# Mutating a minibinder against the ribonuclease VapC

The starting design is an 80-residue helical minibinder that lies against the ribonuclease VapC.

Target sequence: MSQVVIDASYALACVMPDEQRPAGMRGVLGSELVAPFIWPLEVASAMRNGVRRRRFDLALARGLCSHLAALEVELVSPRVNDPLRHLELSTTHDLTPYDALYIDMALSRRCPMASHDARLVDAARGLGIEVLN

Starting binder: MSSSLTEERKRRIKERFRERYEKAHEEGLGKKKLEKARAVYENSDEVLDAAGLDEEDKQILAAFQKLKVEGLEEAEARHQ

This is the structural model for those sequences.
């Protein structure tokens, strides 16, 4: 099975106003999408920020959330949700604990990552993870 | 190459959602999953227009949602 780790930035680029759509969007949508359990919270945070900044209203944010939920990204929770483990992953990759989850997932599953976040893209490429545009 | 989904990608999307239907069905949630997917597809044009997507990008997302609904419908039909 071909899996792709998708982050919030890539998913948002598919639907948000005034975003450049990912060049590989068709191929990514045809893949098995997986993300850490925090993915829906990151999407919700971006939608909240967009509403607060008046990029769009709450009604549109709800519709966009429904479209992103409809991708049915498989959410993976750690068996042990330990603060020490998250700190160790963060320091290993020099990333926030949230971003480190994405890197760790792509490495452990040996699959590519779909992301437009510059820090995450740079980290992934430095570790030999294929990044899809 | 065409900008439309290839036949292989279409088949993979449908297969993925047939499998997702089967998992939801084991929990008694298959029909609810299909209803939700239909609602998203039916409202897709309105929502994506409001987001400012051009016709090509809307068609990419709408085609995905349509294939999802088709895969779910095919799996539901096996249980009739």
């Amino acid at each position: 099975m071909s899996q792709v780790v998708i982050d919030a930035s890539y998913a948002l680029a598919c639907v948000m106003p005034d975003e450049q759509r990912p060049a590989g969007m068709r191929g990514v949508l045809g893949s098995e999408l997986v993300a850490p359990f925090i993915w829906p919270l990151e999407v919700a945070s971006a939608m909240r920020n967009g509403v607060r900044r008046r990029r769009f209203d709450l009604a549109l944010a709800r519709g966009l959330c429904s479209h992103l939920a409809a991708l049915e990204v498989e959410l993976v929770s750690p068996r042990v949700n330990d603060p020490l483990r998250h700190l160790e992953l963060s320091t290993t990759h020099d990333l926030t604990p949230y971003d480190a989850l994405y890197i760790d997932m792509a490495l452990s599953r040996r699959c590519p990552m779909a992301s437009h976040d510059a820090r995450l893209v740079d980290a992934a490429r430095g570790l030999g993870i294929e990044v899809l545009n | 190459m065409s900008s439309s989904l290839t036949e292989e990608r279409k088949r993979r999307i449908k297969e993925r959602f047939r499998e997702r239907y089967e998992k939801a069905h084991e929990e008694g949630l298959g029909k609810k999953k299909l209803e939700k997917a239909r609602a998203v597809y039916e409202n897709s044009d309105e929502v994506l227009d409001a987001a400012g997507l051009d016709e090509e990008d809307k068609q990419i997302l709408a085609a995905f949602q349509k294939l999802k609904v088709e895969g779910l419908e095919e799996a539901e039909a096996r249980h009739q």

Binder helix 1 runs along target residues 26 to 32 and reaches Glu72. Helix 2 crosses the target helix bearing Leu60 and His67, while helix 3 touches target Arg21, Met25, Leu29 and Leu71. All structures and binding outcomes here come from computation, with no experiment behind them.

Mutations always refer to the binder. Each mutant is built on and compared with the reference, the best design up to that point.

## 1. D57E+I60Y

In helix 3, Asp57 forms a salt bridge with target Arg21, and Ile60 packs against target Met25 and Arg26. The mutant is predicted to bind far worse and is dropped. It yields no reliable bound structure. The longer side chains may overcrowd this patch, but their effects cannot be separated.

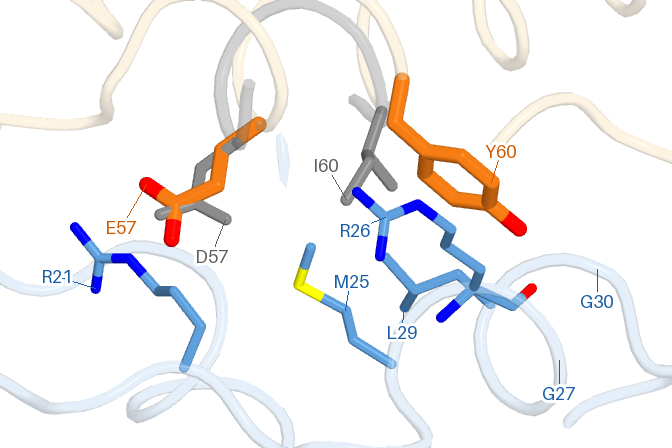
D57E+I60Y near target Arg21, Met25 and Arg26, with old side chains gray, new ones orange and target residues blue. Throughout, dashed lines are the polar contacts of just the one model drawn; the description keeps to bonds found in a majority of the models.

## 2. L53I+Q65M

Loop residue Leu53 rests on target Val15 and Arg21, while Gln65 in helix 3 only grazes target His67 and Ala70. The computed result is a gain in affinity, and this mutant becomes the reference. Ile53 keeps the same partners, Met65 packs against His67 and Ala70, and binder Glu56 gains a salt bridge to target Arg26. Methionine's flexible, nonpolar chain may cover this surface better, although the pair does not isolate it.

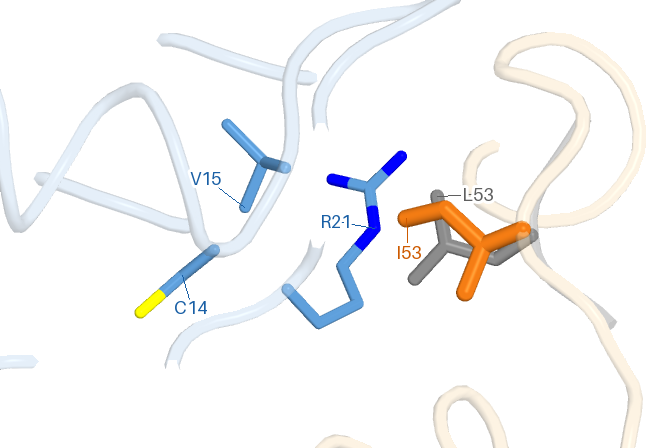
L53I beside target Cys14, Val15 and Arg21.

## 3. R9H

Arg9 in helix 1 lies against target Arg26 and Gly27. The mutant is expected to associate more readily than the reference and replaces it. His9 keeps both contacts, and binder Ile13 now reaches target Leu29. Histidine is mostly uncharged, so it plausibly relieves repulsion between the two arginines.

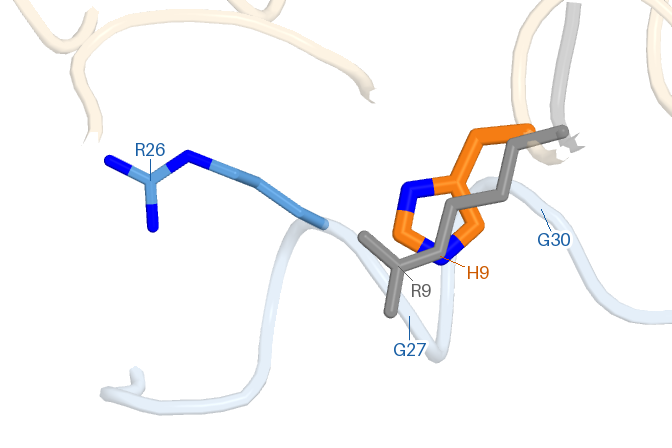
R9H with target Arg26, Gly27 and Gly30.

## 4. A51L

Ala51 in helix 2 touches target Leu60. This variant is predicted to bind far worse and is discarded. Leu51 reaches target Pro17 and Leu64 as well, but in helix 1, His9, Ile13 and Arg16 lose packing on target Gly27, Gly30 and Glu32, respectively. Although a few other contacts form, the extra bulk seems to shift the binder out of its fit.

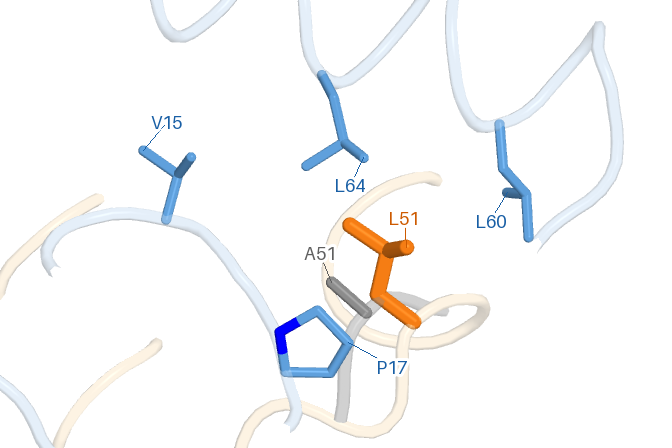
A51L among target Pro17, Leu60 and Leu64.

## 5. K33A+V47I

Lys33 forms a salt bridge with target Glu72, and Val47, also in helix 2, packs on target Gly63 and His67. The calculation points to a loss in affinity, so the reference stands. Ala33 has no stable target contact, while Ile47 keeps the valine's partners. The missing salt bridge is a likely cause, though crowding by isoleucine cannot be excluded.

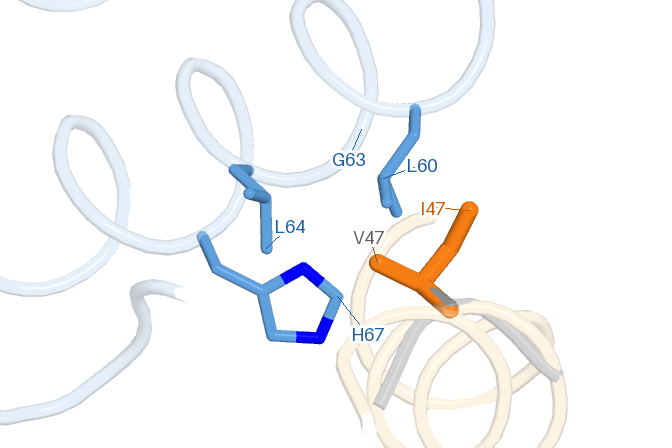
V47I beside target Gly63 and His67.

## 6. S2W

Ser2, in the N-terminal loop, makes only marginal contact with target Arg26. The mutant is modelled as associating less readily and is not kept. Trp2 makes a backbone hydrogen bond to Arg26, while binder Ile13 loses target Leu29. The large ring finds no packing partner, but the contacts do not clearly explain the decline.

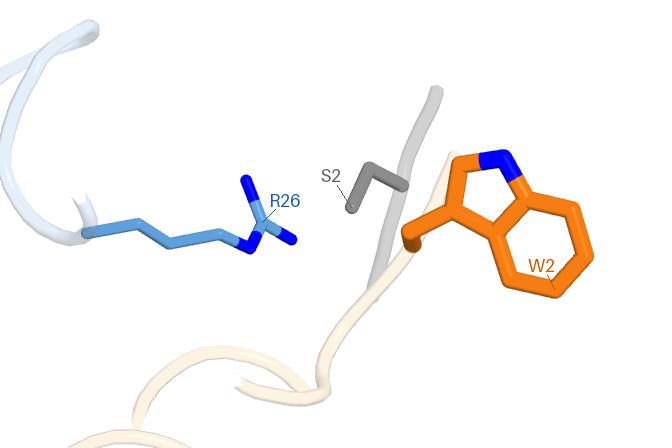
S2W next to target Arg26.

## 7. S3D+F17M

Loop residue Ser3 brushes target Arg26, and Phe17 in helix 1 packs against target Glu72. Predicted binding is far worse, and both mutations are dropped. The new residues keep similar contacts, with no salt bridge from Asp3. Some packing appears elsewhere, but binder Leu5 and His9 lose Arg26, and His9 also loses target Gly27. The N-terminal end may have loosened, through either mutation.

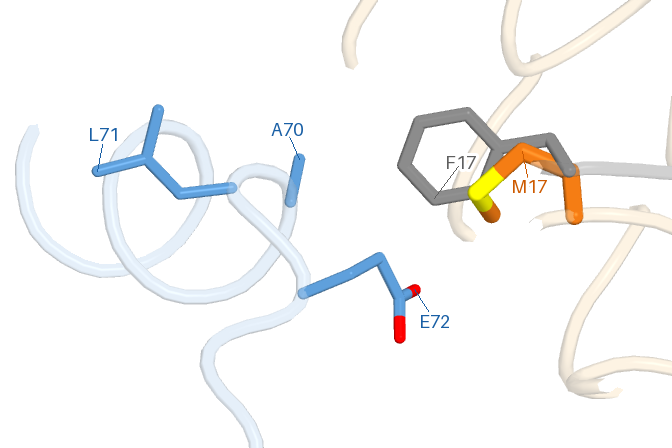
F17M near target Ala70, Leu71 and Glu72.

## 8. F64H

Phe64 in helix 3 sits on target Leu29 and Leu71. The computed outcome is lower affinity, leaving the reference unchanged. His64 hydrogen-bonds to the Leu29 backbone but gives up Leu71, and binder His9 and Ile13 lose packing. A polar ring probably suits these two leucines poorly.

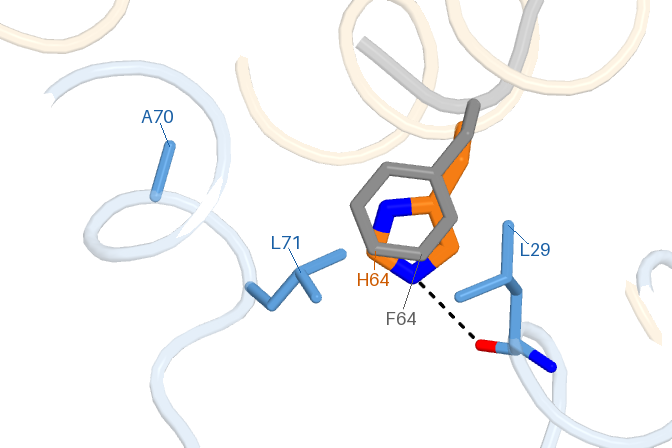
F64H with target Leu29, Ala70 and Leu71.

## 9. R12K

Arg12 in helix 1 lightly touches target Ser2 and Gly30. The mutant is expected to associate about as readily as the reference, which is retained. Lys12 just reaches Gly30. Exchanging one positive side chain for another apparently matters little at the interface's edge.

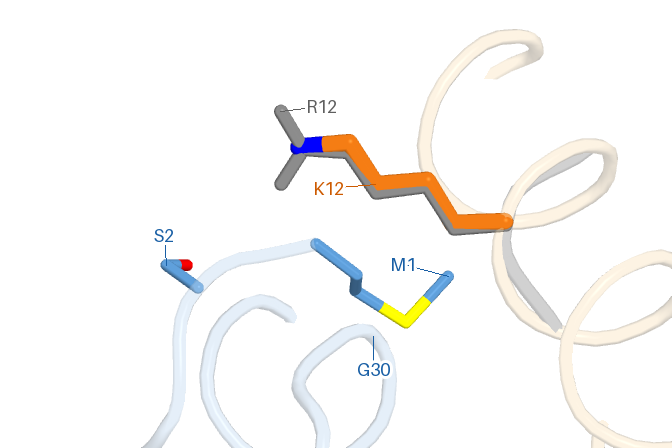
R12K near target Met1, Ser2 and Gly30.

## 10. S2Y+R16G

Ser2 skims target Arg26, while Arg16 in helix 1 hydrogen-bonds to the backbone of target Leu29 and Ser31 and packs on Glu32. The variant is predicted to bind far worse and is set aside. No dependable complex emerges. Glycine removes the hydrogen-bonding side chain and may weaken the helix, though Tyr2 could also contribute.

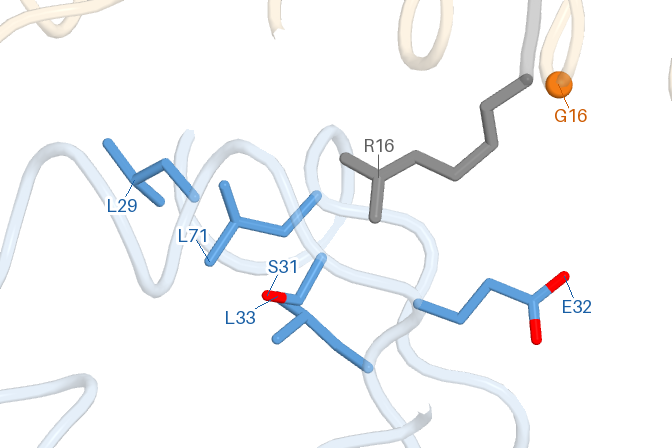
R16G beside target Leu29, Ser31 and Glu32.

## 11. F64Y

This mutation adds a hydroxyl to Phe64, which contacts target Leu29 and Leu71. The model indicates a loss in affinity, and phenylalanine stays. Tyr64 keeps both leucines and hydrogen-bonds to the Leu71 backbone, but binder His9 and Ile13 again lose packing. As with histidine, the new bond may not repay the cost of placing a polar group here.

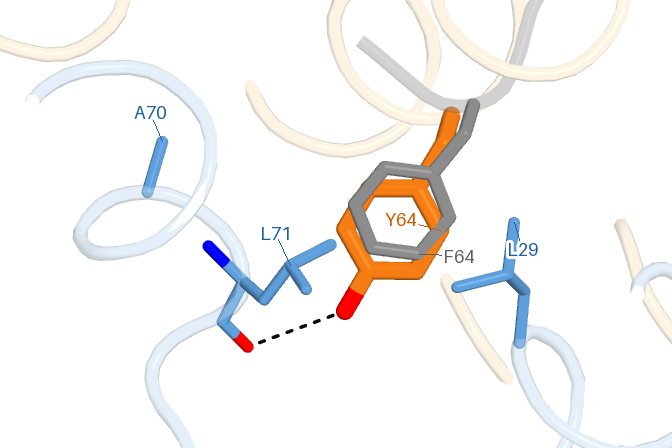
F64Y with target Leu29, Ala70 and Leu71.

## 12. F64K

Lysine replaces the Phe64 ring that covers target Leu29 and Leu71. The mutant is expected to associate far less readily and is discarded. Its placement on the target is unresolved. Burying a charge against leucines is probably costlier still than burying a neutral polar group.

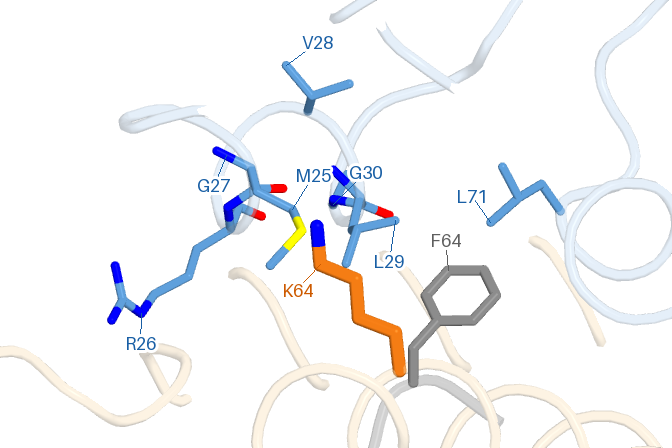
F64K laid onto the earlier design's pose, near target Leu29 and Leu71.

## 13. I53L

Ile53, which packs on target Val15, reverts to the starting leucine. Predicted binding is about the same, so isoleucine remains. Leu53 touches both Val15 and target Arg21. Either isomer appears to serve, which suggests that Q65M supplied the gain in mutant 2.

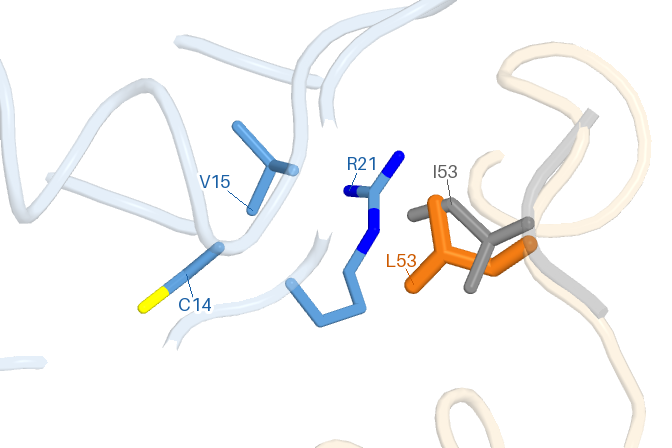
I53L beside target Cys14, Val15 and Arg21.

## 14. A51Y+M65G

Ala51 contacts target Leu60, and Met65 covers target His67 and Ala70. The calculation gives a large loss in affinity, and neither mutation is kept. No credible binding arrangement is found. Tyrosine may be too bulky, as leucine seemed to be at position 51, while glycine removes the methionine's packing and may destabilize helix 3.

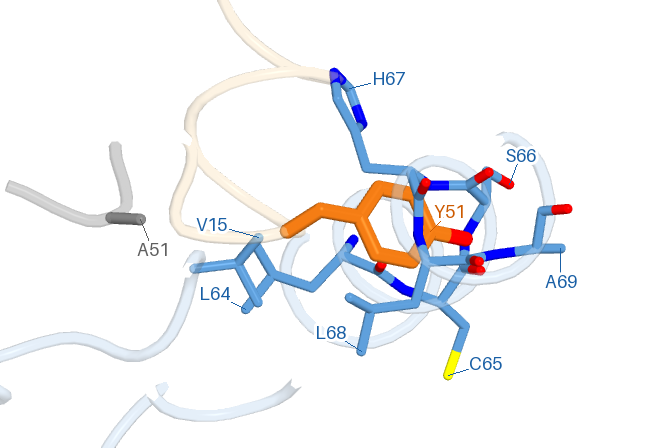
A51Y laid onto the earlier design's pose, near target Val15, Leu64 and His67.

## 15. L5Y+F64L

Leu5, in the N-terminal loop, packs on target Arg26, and Phe64 on target Leu29 and Leu71. The mutant is modelled as associating more readily and becomes the reference. Tyr5 packs on Arg26 and target Gly30 and hydrogen-bonds to the Arg26 backbone, while binder Leu64 holds Leu29 alone. Binder His9 and Arg16 gain hydrogen bonds to the Gly30 backbone, although His9 and Ile13 lose some packing. Tyrosine may anchor the loop while leucine keeps position 64 nonpolar, but neither is tested alone.

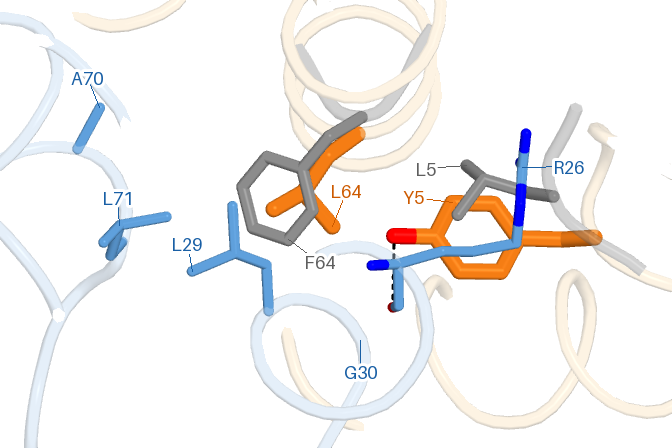
L5Y+F64L with target Arg26, Leu29 and Gly30.

## 16. R16S+L61G

Arg16 now hydrogen-bonds to the backbone of target Gly30 and Ser31, and Leu61 in helix 3 packs on target Leu29. This variant is predicted to bind far worse and is dropped. It has no well-defined bound position. Serine is probably too short to replace arginine, and glycine strips away a nonpolar contact, so either could be responsible.

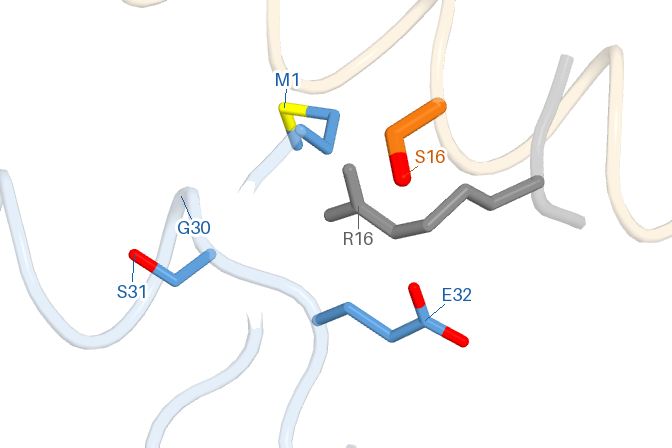
R16S near target Gly30, Ser31 and Glu32.

## 17. F17H+L64I

Phe17 lies against target Glu72, and binder Leu64 against target Leu29. The computed affinity shows no real difference, and the reference is retained. Both new residues keep these partners. Binder Arg20 loses its salt bridge to Glu72, while Met65 gains packing on target His67. Keeping a ring at 17 and an aliphatic chain at 64 appears tolerable, though opposing effects could cancel.

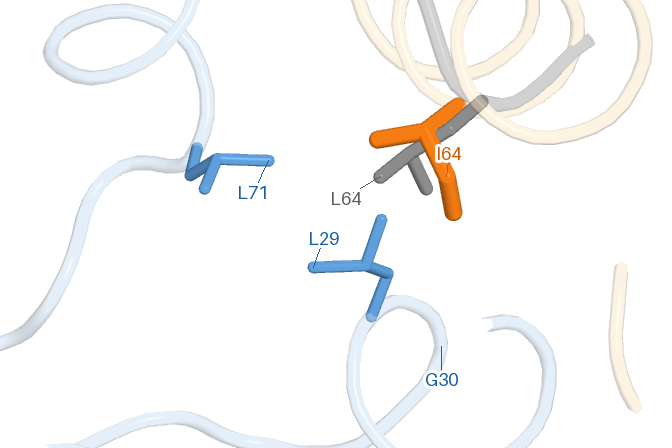
L64I with target Leu29, Gly30 and Leu71.

## 18. V40T+V47A

In helix 2, Val40 packs on target Ser66, His67 and Ala70, and Val47 on target Gly63 and His67. The mutant is expected to associate far less readily and is not kept. No trustworthy pose is obtained. Making one valine polar and shortening the other probably erodes the nonpolar cover around His67.

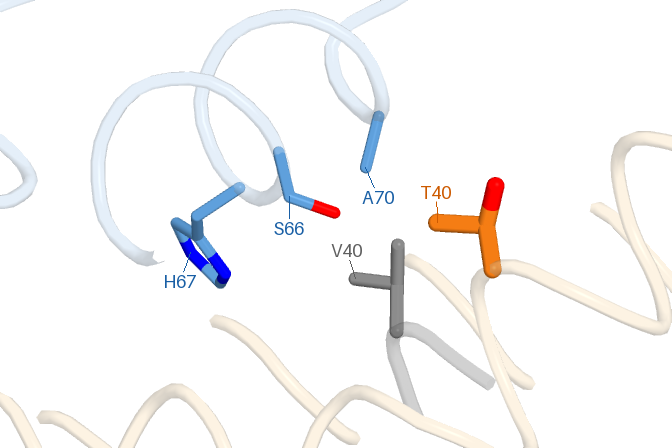
V40T beside target Ser66, His67 and Ala70.

## 19. H9E

His9 packs on target Gly30 and hydrogen-bonds to its backbone. The variant is predicted to bind better and becomes the reference. Glu9 trades those contacts for a salt bridge with target Arg26, while binder Lys68 takes up packing on target Ala70 as Val40 loses it. Predictions improve from arginine to histidine and from histidine to glutamate, consistent with charge complementarity to Arg26.

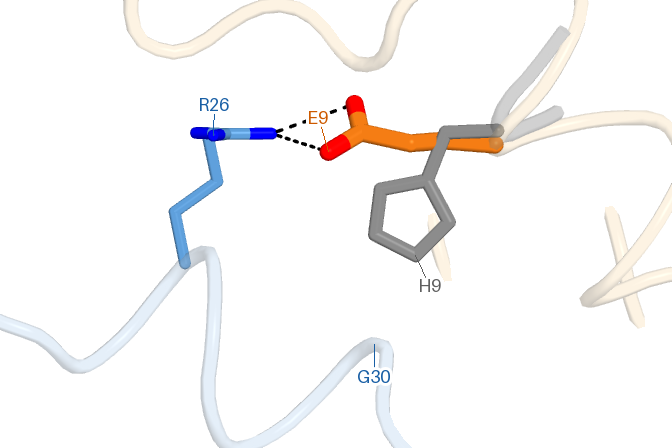
H9E with target Arg26 and Gly30.

## The final design and what the target favors

The best design is mutant 19, which carries L5Y+R9E+L53I+F64L+Q65M relative to the start. It is predicted to bind far better than the starting design, with a confidently modelled interface.

Final binder: MSSSYTEEEKRRIKERFRERYEKAHEEGLGKKKLEKARAVYENSDEVLDAAGIDEEDKQILAALMKLKVEGLEEAEARHQ

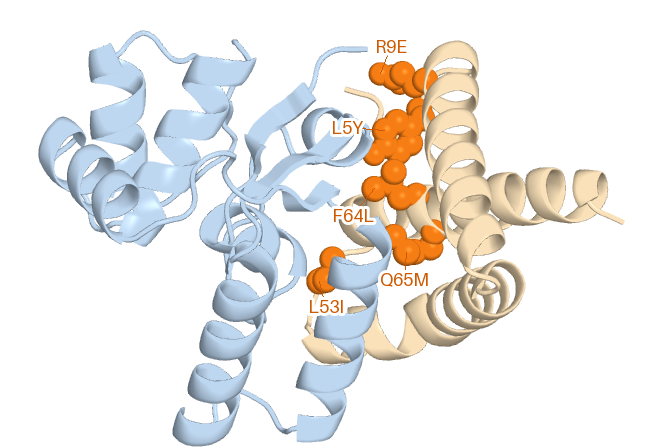
The final complex, with the target pale blue, the binder pale orange and side chains that differ from the start as orange spheres.

The predictions favor complementary charges at two target sites. Arg26 is best met by an acidic residue at binder position 9, with Tyr5 alongside in the best design. Glu72 pairs with binder Arg20, Lys33 and Lys68. Binder Arg16, which hydrogen-bonds to the target backbone at Gly30 and Ser31, appears worth preserving, although it was only replaced in double mutants.

Elsewhere the predictions favor closely fitted nonpolar side chains: leucine or isoleucine at 64 against target Leu29, either one at 53 against target Val15, methionine at 65 by target Ala70, and valines at 40 and 47 around target His67. They disfavor polar or charged groups at 64, bulk at 51, and a large aromatic at 2. Extra contacts alone are a poor guide, since several mutants gain a hydrogen bond or packing partner yet lose predicted affinity.